The target was a winged helix-turn-helix transcriptional regulator from unclassified Chloroflexota, possibly a single domain of it.

Target sequence: MKQLVLDNVAHRVWLGAEEILLTPREFAVLSYLIRYTGRLVTDTELLSVIWGSDDVIGDAALRTVIKRLRRKLGDDPKHPRYITTVWGHGYRFERQIE

Starting nanobody, numbered sequentially along the chain: EVQLVESGGGLVQPGGSLRLSCTTSTSLSDILRLGWYRQAPGKQRELVASINFAGFTKYADSMKGRFTISRDNARNTVFLEMNNLTTEDTAVYYCNALVLSSGGKLQKYWGQGTQVTVSS

Predicted complex (target, then binder):
Amino acid sequence: MKQLVLDNVAHRVWLGAEEILLTPREFAVLSYLIRYTGRLVTDTELLSVIWGSDDVIGDAALRTVIKRLRRKLGDDPKHPRYITTVWGHGYRFERQIE
Amino acid sequence: EVQLVESGGGLVQPGGSLRLSCTTSTSLSDILRLGWYRQAPGKQRELVASINFAGFTKYADSMKGRFTISRDNARNTVFLEMNNLTTEDTAVYYCNALVLSSGGKLQKYWGQGTQVTVSS
């Protein structure tokens, strides 16, 4: 099983031996979800924390970032290993076994 | 419950520079986003710059690379370096912190503000 490793100082992410290249916003969203692993993080919370209160970018921008994160992690939204959509509410980072 | 204390404001001539500081009563690692806002007389408070827990920075378009936000986690301090100031930058500058409360709600805390006056 490949291990997901984040370096919050260098903003670098690895999945096993492979470095996953993330944009700053993708890294911020992933880092936040992992910080609260197992908890529902609402769309409103993510938009406020990552995009700020003055952003006019809505749920579409967040959905795009989540889609890109899933692709880069090899995550299937229908059978998520990492990021679960809680439909109508937000997202949850799943606890990793081992 | 988070206290914010700004300093570094004052009177400066056009073209000048100032460095604002904001010291927090809690560890910066416990703060989700730190920001600088400003309010000129008769105008709405506006975002100047912010930095979140992951180091992602955001600047208002009107700052045009003249302002820089940074943080020093060891000193619980966030900075705003302001360069090439004009009279349009005259305002009260406020520090803001966004935290997640124990009840799971986002909470904002504001400092009392520091006056910046750009005048010849």

All structures and effects on binding described here were computed, and none was measured in an experiment.

The first candidate made the replacement L100E in CDR3, where the leucine had rested against the target's Y36. Predicted affinity fell sharply, and the starting design stayed the running best. The model could not place this nanobody reliably on the target. A carboxylate was probably a poor substitute for a nonpolar side chain lying against an aromatic ring.

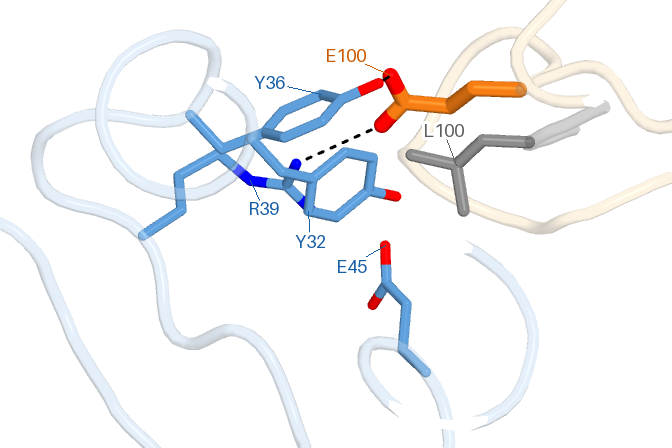
L100E beside target Y32, Y36, R39 and E45, with the old side chain in gray, the new one in orange and target residues in blue. These views use one predicted model apiece and draw its polar contacts as dashes; the text follows the consensus of the predictions, so the two can differ.

The next candidate combined S29R in CDR1 with L100D. S29 had made a backbone hydrogen bond to target R35, and L100 had touched Y36. The predicted effect was strongly negative, and both replacements were dropped. No trustworthy pose emerged. An acid at 100 again looked unsuitable, although an arginine near the target's R35 could also have added charge repulsion.

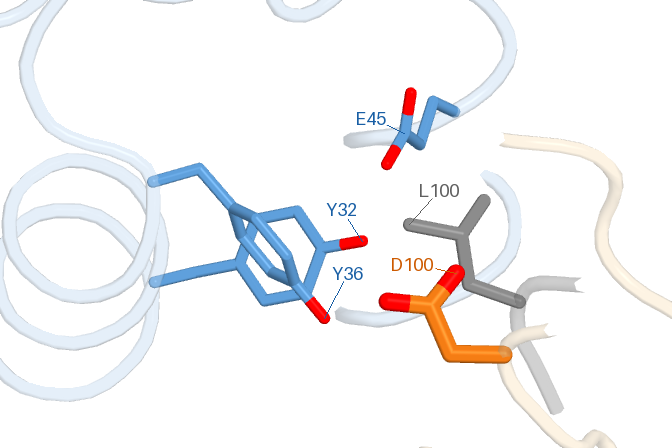
L100D near target Y32, Y36 and E45, with the variant laid onto the earlier design's pose.

L32D and R33K were tried together in CDR1. L32 had packed against Y32 and V49 of the target, while R33 had hydrogen bonded to the backbone of target S48. By the model, this candidate was far less likely to bind, and it was set aside. Its placement was uncertain. Putting a charge on a hydrophobic patch seemed costly, but that could not be separated from the loss of arginine's hydrogen-bonding group.

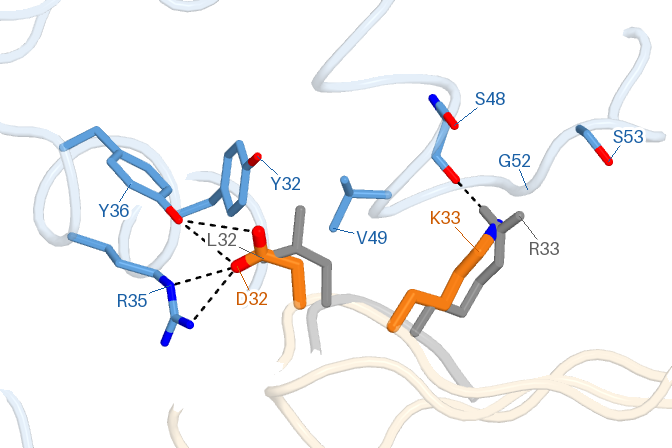
L32D and R33K with target Y32, R35, Y36, S48, V49, G52 and S53.

L32I, made alone, altered the same leucine over target Y32 and V49. Predicted binding was reduced, so the leucine stayed. The model gave no dependable pose. Isoleucine matches leucine in size and hydrophobicity but branches next to the backbone, which suggested that shape mattered here as well as nonpolar character.

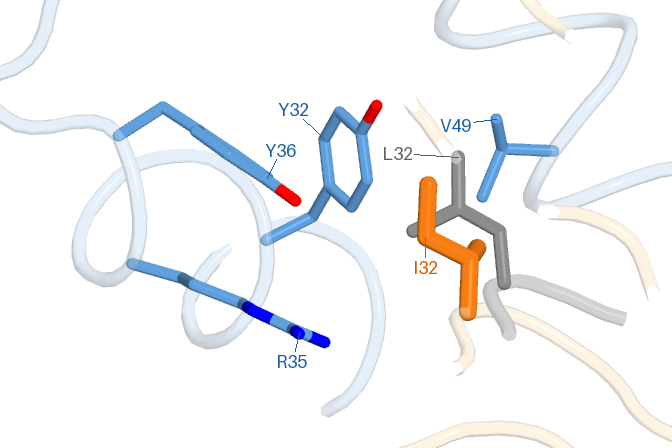
L32I beside target Y32, R35, Y36 and V49.

Another CDR1 candidate paired S29N with L32R, replacing the serine whose backbone bonded to target R35 and the leucine on target Y32 and V49. Predicted affinity fell steeply, and the starting design stood. The complex could not be modelled with confidence. A long, charged arginine probably suited the nonpolar patch badly, though the asparagine's share was unknown.

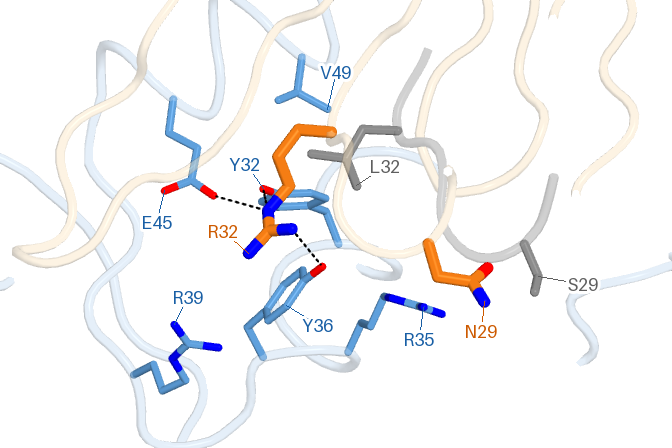
L32R and S29N with target Y32, R35, Y36, R39, E45 and V49.

In CDR2, K58Y replaced a lysine that had hydrogen bonded to the backbone of target W51 and formed a salt bridge with target D55. Predicted affinity rose, and this candidate became the running best. The tyrosine lay against G52 and S53 in a target loop. The binder's S50 gained a hydrogen bond to the G52 backbone, while its L106 lost contact with target V49. Glycine leaves the main chain exposed, and a flat ring covering it was probably worth more than the flexible lysine's polar contacts.

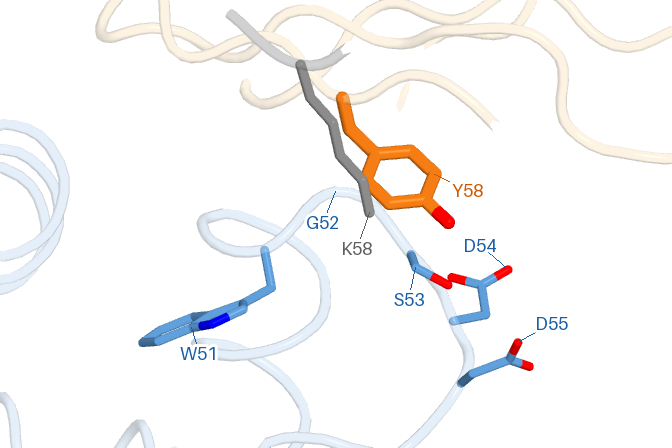
K58Y alongside target W51, G52, S53, D54 and D55.

R33T and F53T were then made on the Y58 design. There, R33 had hydrogen bonded to target S48, leaned on G52 and formed a salt bridge with D54. F53, in CDR2, had packed against target Y32, V49 and I50. Predicted binding was greatly reduced, and neither threonine was kept. No reliable pose was found. The short side chains presumably could neither reach the arginine's partners nor fill the phenylalanine's hydrophobic site.

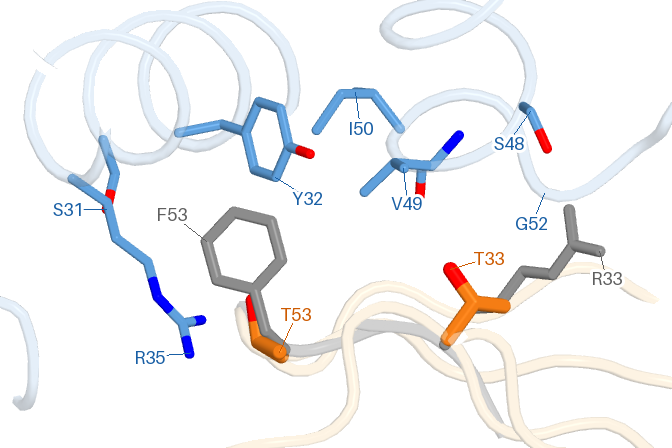
R33T and F53T near target S31, Y32, R35, S48, V49, I50 and G52, with the variant laid onto the earlier design's pose.

A further candidate joined Y58K to L106F in CDR3. Y58 had covered target G52 and S53, and L106 had touched target E45. The predicted effect was heavily negative, leaving the running best in place. The model could not settle on a binding mode. Restoring the lysine undid the earlier gain, but the starting design had found a pose with that lysine, so the bulkier ring at 106 probably did harm of its own.

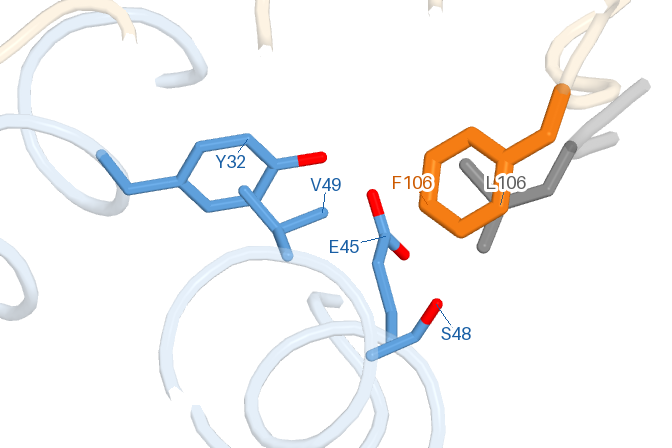
L106F beside target Y32, E45, S48 and V49.

L98Y and L100Y put two tyrosines into CDR3. L98 had only grazed target S48 and V49, whereas L100 had packed on target Y36 and R39. Predicted binding was essentially unchanged, and the leucines were retained. Y98 made only glancing contacts, now including D54, and Y100 stayed on Y36 but left R39. The binder's R33 exchanged one hydrogen bond to target S48 for one to the G52 backbone. Binder L32 lost contact with target V49, as did binder A54 with target A28. Position 100 appeared to tolerate an uncharged ring, with the added bulk bringing no net benefit.

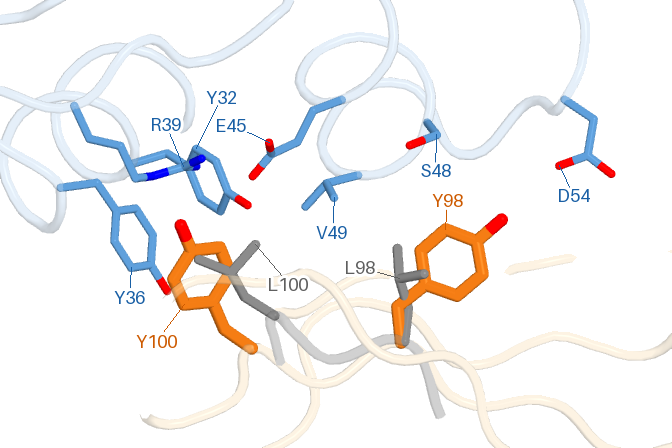
L100Y and L98Y with target Y32, Y36, R39, E45, S48, V49 and D54.

K105E and K108H replaced two CDR3 lysines. K105 had made no lasting contact with the target, and K108 had formed a salt bridge with target D54. By the model, the candidate was more likely to bind, and it became the running best with both replacements. E105 still made no steady contact, and H108 merely brushed D54. The contacts did not explain the gain, and neither replacement could be credited alone.

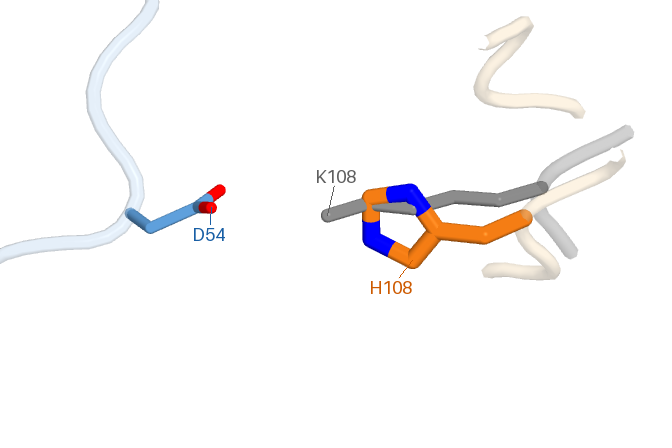
K108H near target D54.

F56A removed a CDR2 ring that had rested on P24, R25 and A28 of a target helix. Predicted affinity fell by a wide margin, and the alanine was not carried forward. A56 made no sustained contact with the target. Losses spread to the binder's R33 salt bridge with target D54, its S50 hydrogen bond to G52 and its Y58 contact with S53. A methyl group was probably too small to support this edge of the interface.

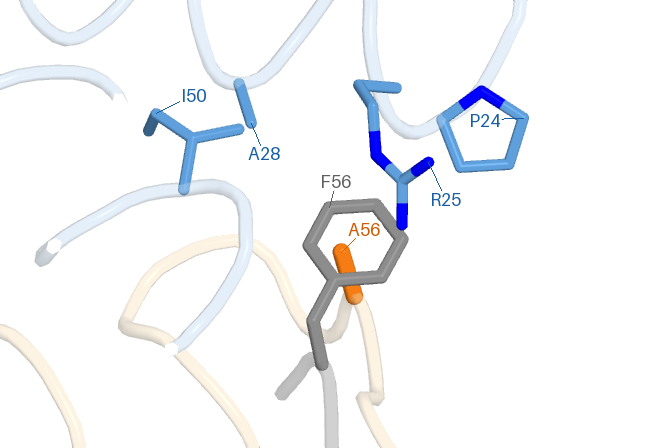
F56A facing target P24, R25, A28 and I50.

L32F was combined with Y58N, changing the leucine on target Y32 and V49 and the tyrosine on target G52 and S53. Predicted binding was much reduced, and the running best held. The resulting pose was unreliable. Crowding at 32, loss of the ring at 58, or both could have been responsible.

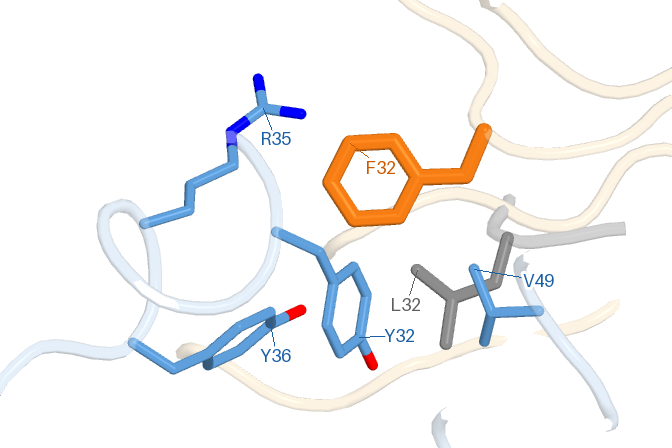
L32F beside target Y32, R35, Y36 and V49.

F56I returned to the phenylalanine that lay on target P24, R25 and A28. The predicted effect was strongly positive, making this candidate the running best. I56 packed only against R25, so the gain did not come from touching more residues. Taken with the alanine result, it suggested that the site needed some nonpolar bulk, and that a medium aliphatic side chain fitted along the arginine better than a ring.

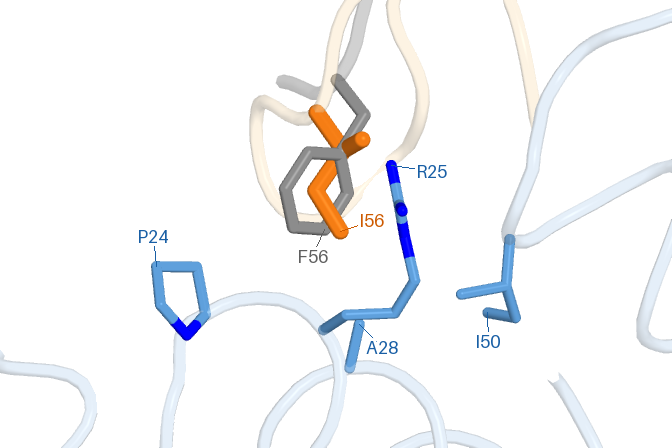
F56I facing target P24, R25, A28 and I50.

N52S and F53L changed neighbors in CDR2. N52 had hydrogen bonded to the backbone of target V49 and I50, and F53 had sat among target A28, Y32, V49 and I50. By the model, the nanobody became much less likely to bind, and both replacements were discarded. It had no credible placement. Serine may have been too short for the backbone bonds and leucine too small for the hydrophobic site, but the pair could not be disentangled.

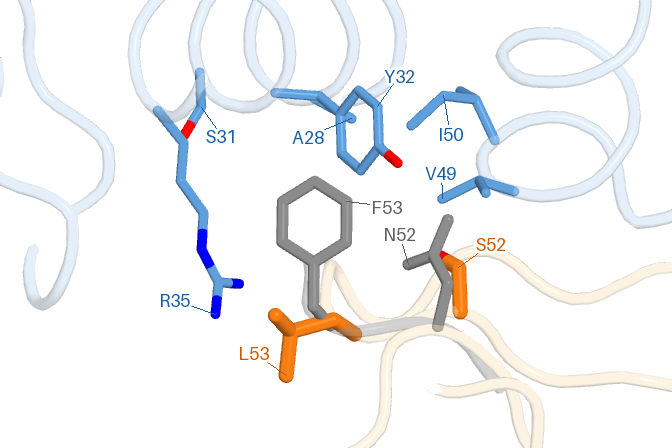
F53L and N52S with target A28, S31, Y32, R35, V49 and I50.

R33K was next paired with Y58N. R33 had engaged target S48, G52 and D54, and Y58 had lain over target G52 and S53. Predicted affinity fell, so the I56 design remained the running best. K33 kept only the hydrogen bond to the S48 backbone, and N58 made faint contact with W51 and G52. The binder's framework residues Y37 and L47 lost their respective contacts with target D54 and S53, and its S50 lost the bond to G52. The pair seemed to loosen the hold on this whole target loop. Positive charge alone at 33 had not preserved the salt bridge.

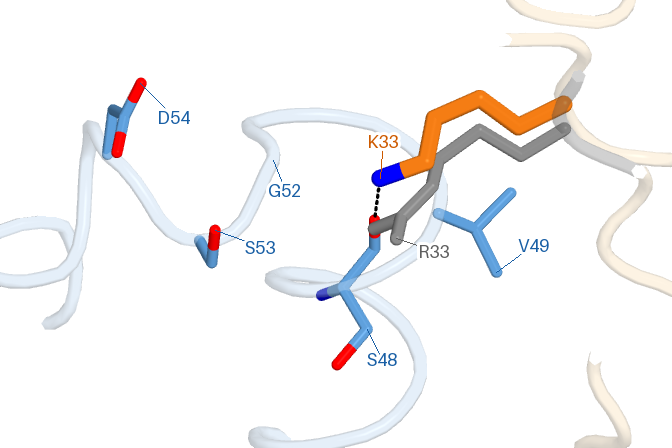
R33K with target S48, V49, G52, S53 and D54.

I56L swapped the isoleucine on target R25 for its isomer. Predicted binding stayed about level, and I56 was kept. The leucine touched P24 as well as R25, without a clear benefit. Unlike position 32, this site appeared indifferent to where the side chain branched.

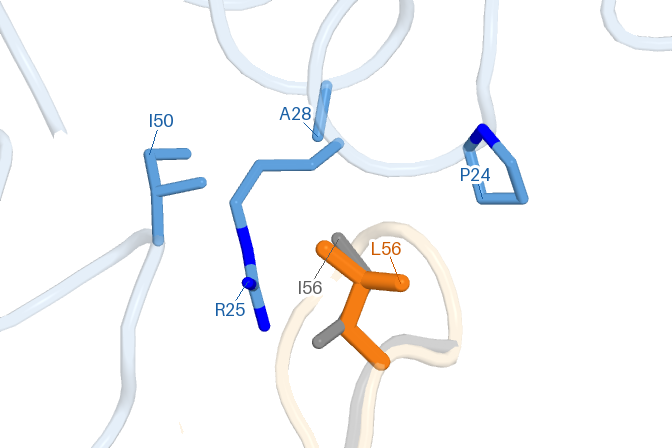
I56L facing target P24, R25, A28 and I50.

F53M and L106F came together in the following candidate. F53 had packed against target A28, Y32, V49 and I50, and L106 against target E45 and V49. The predicted effect was markedly negative, and the running best was unchanged. The model found no convincing arrangement of the two proteins. Flexible methionine may have filled the site less well than a rigid ring, but L106F was already suspect and could also have explained the fall.

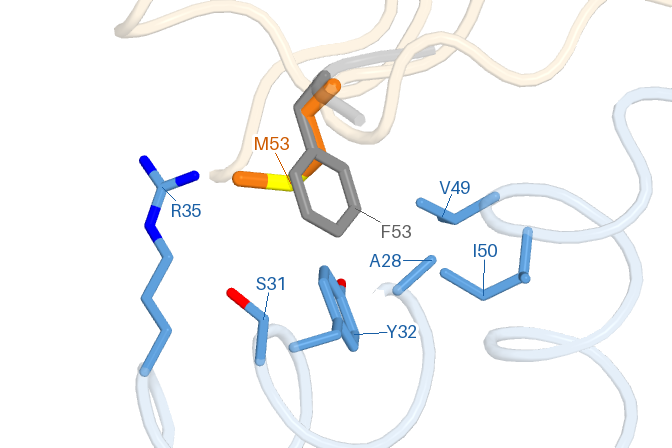
F53M near target A28, S31, Y32, R35, V49 and I50, with the variant laid onto the earlier design's pose.

Y58P replaced the tyrosine covering target G52 and S53. Predicted affinity fell substantially, and the tyrosine stayed. P58 packed on target W51 instead. The binder's R33 and Y37 lost their bonds to target D54, and its L47 came away from S53. Proline lacks the tyrosine's broad face and constrains the backbone, and either could have disturbed these neighboring contacts.

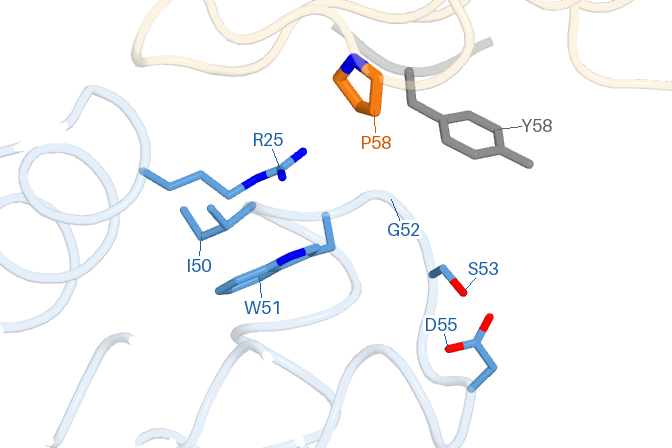
Y58P with target R25, I50, W51, G52, S53 and D55.

L32P in CDR1 was tried with G104N in CDR3. L32 had rested on target Y32 and V49, and G104 had scarcely reached target R39. Predicted binding was improved, and the candidate became the running best. P32 kept both of the leucine's contacts, and N104 packed against R39. The binder's D30 gained a salt bridge with target R35, its L47 reached D54, and its R33 traded one S48 hydrogen bond for one to the G52 backbone. Proline may have held CDR1 in a favorable shape while staying compact and nonpolar, but the gain could not be divided between the two replacements.

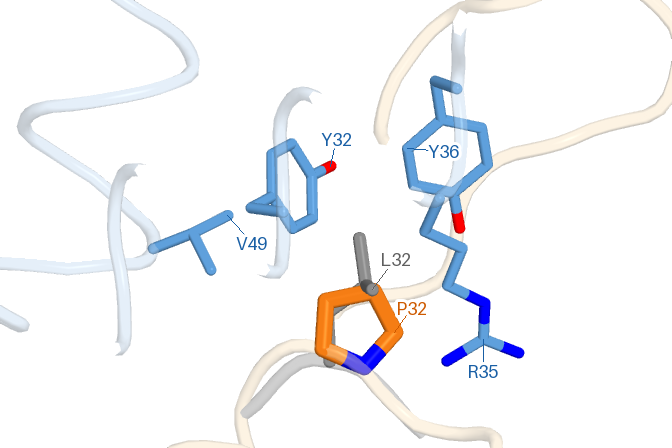
L32P beside target Y32, R35, Y36 and V49.

That candidate was the best overall, carrying L32P, F56I, K58Y, G104N, K105E and K108H. Its interface was modelled with confidence, and its predicted affinity was far above that of the starting design.

Final sequence: EVQLVESGGGLVQPGGSLRLSCTTSTSLSDIPRLGWYRQAPGKQRELVASINFAGITYYADSMKGRFTISRDNARNTVFLEMNNLTTEDTAVYYCNALVLSSGNELQHYWGQGTQVTVSS

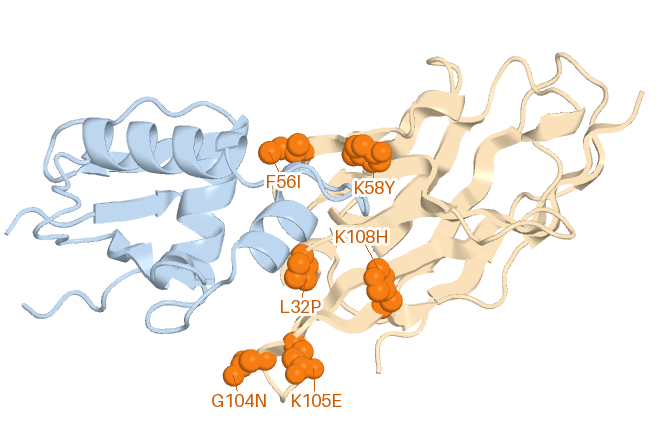
The whole final complex, with the target in pale blue, the binder in pale orange and the side chains that differ from the start as orange spheres.

Overall, the predictions favored well-fitted nonpolar side chains on the target's helices. Binder F53 occupied the patch formed by target A28, Y32, V49 and I50, with proline or leucine at 32 beside it. Position 56 did best with isoleucine or leucine against target R25. Leucine served at 100 on target Y36 and R39, and at 106 on target E45 and V49.

Around the target's S48 to D54 stretch, the predictions favored tyrosine at binder position 58 and arginine at 33. These were supported by backbone-directed hydrogen bonds from the binder's S50 and N52 and by its framework residues Y37 and L47. At the rim, binder S29 and D30 met target R35, and N104 met R39.

The model disfavored glutamate at 100, isoleucine at 32, alanine at 56 and proline at 58, each tested alone. On the weaker evidence of paired replacements, it also argued against charge or an aromatic ring at 32, aspartate at 100, phenylalanine at 106, asparagine at 58, and giving up R33, N52 or F53.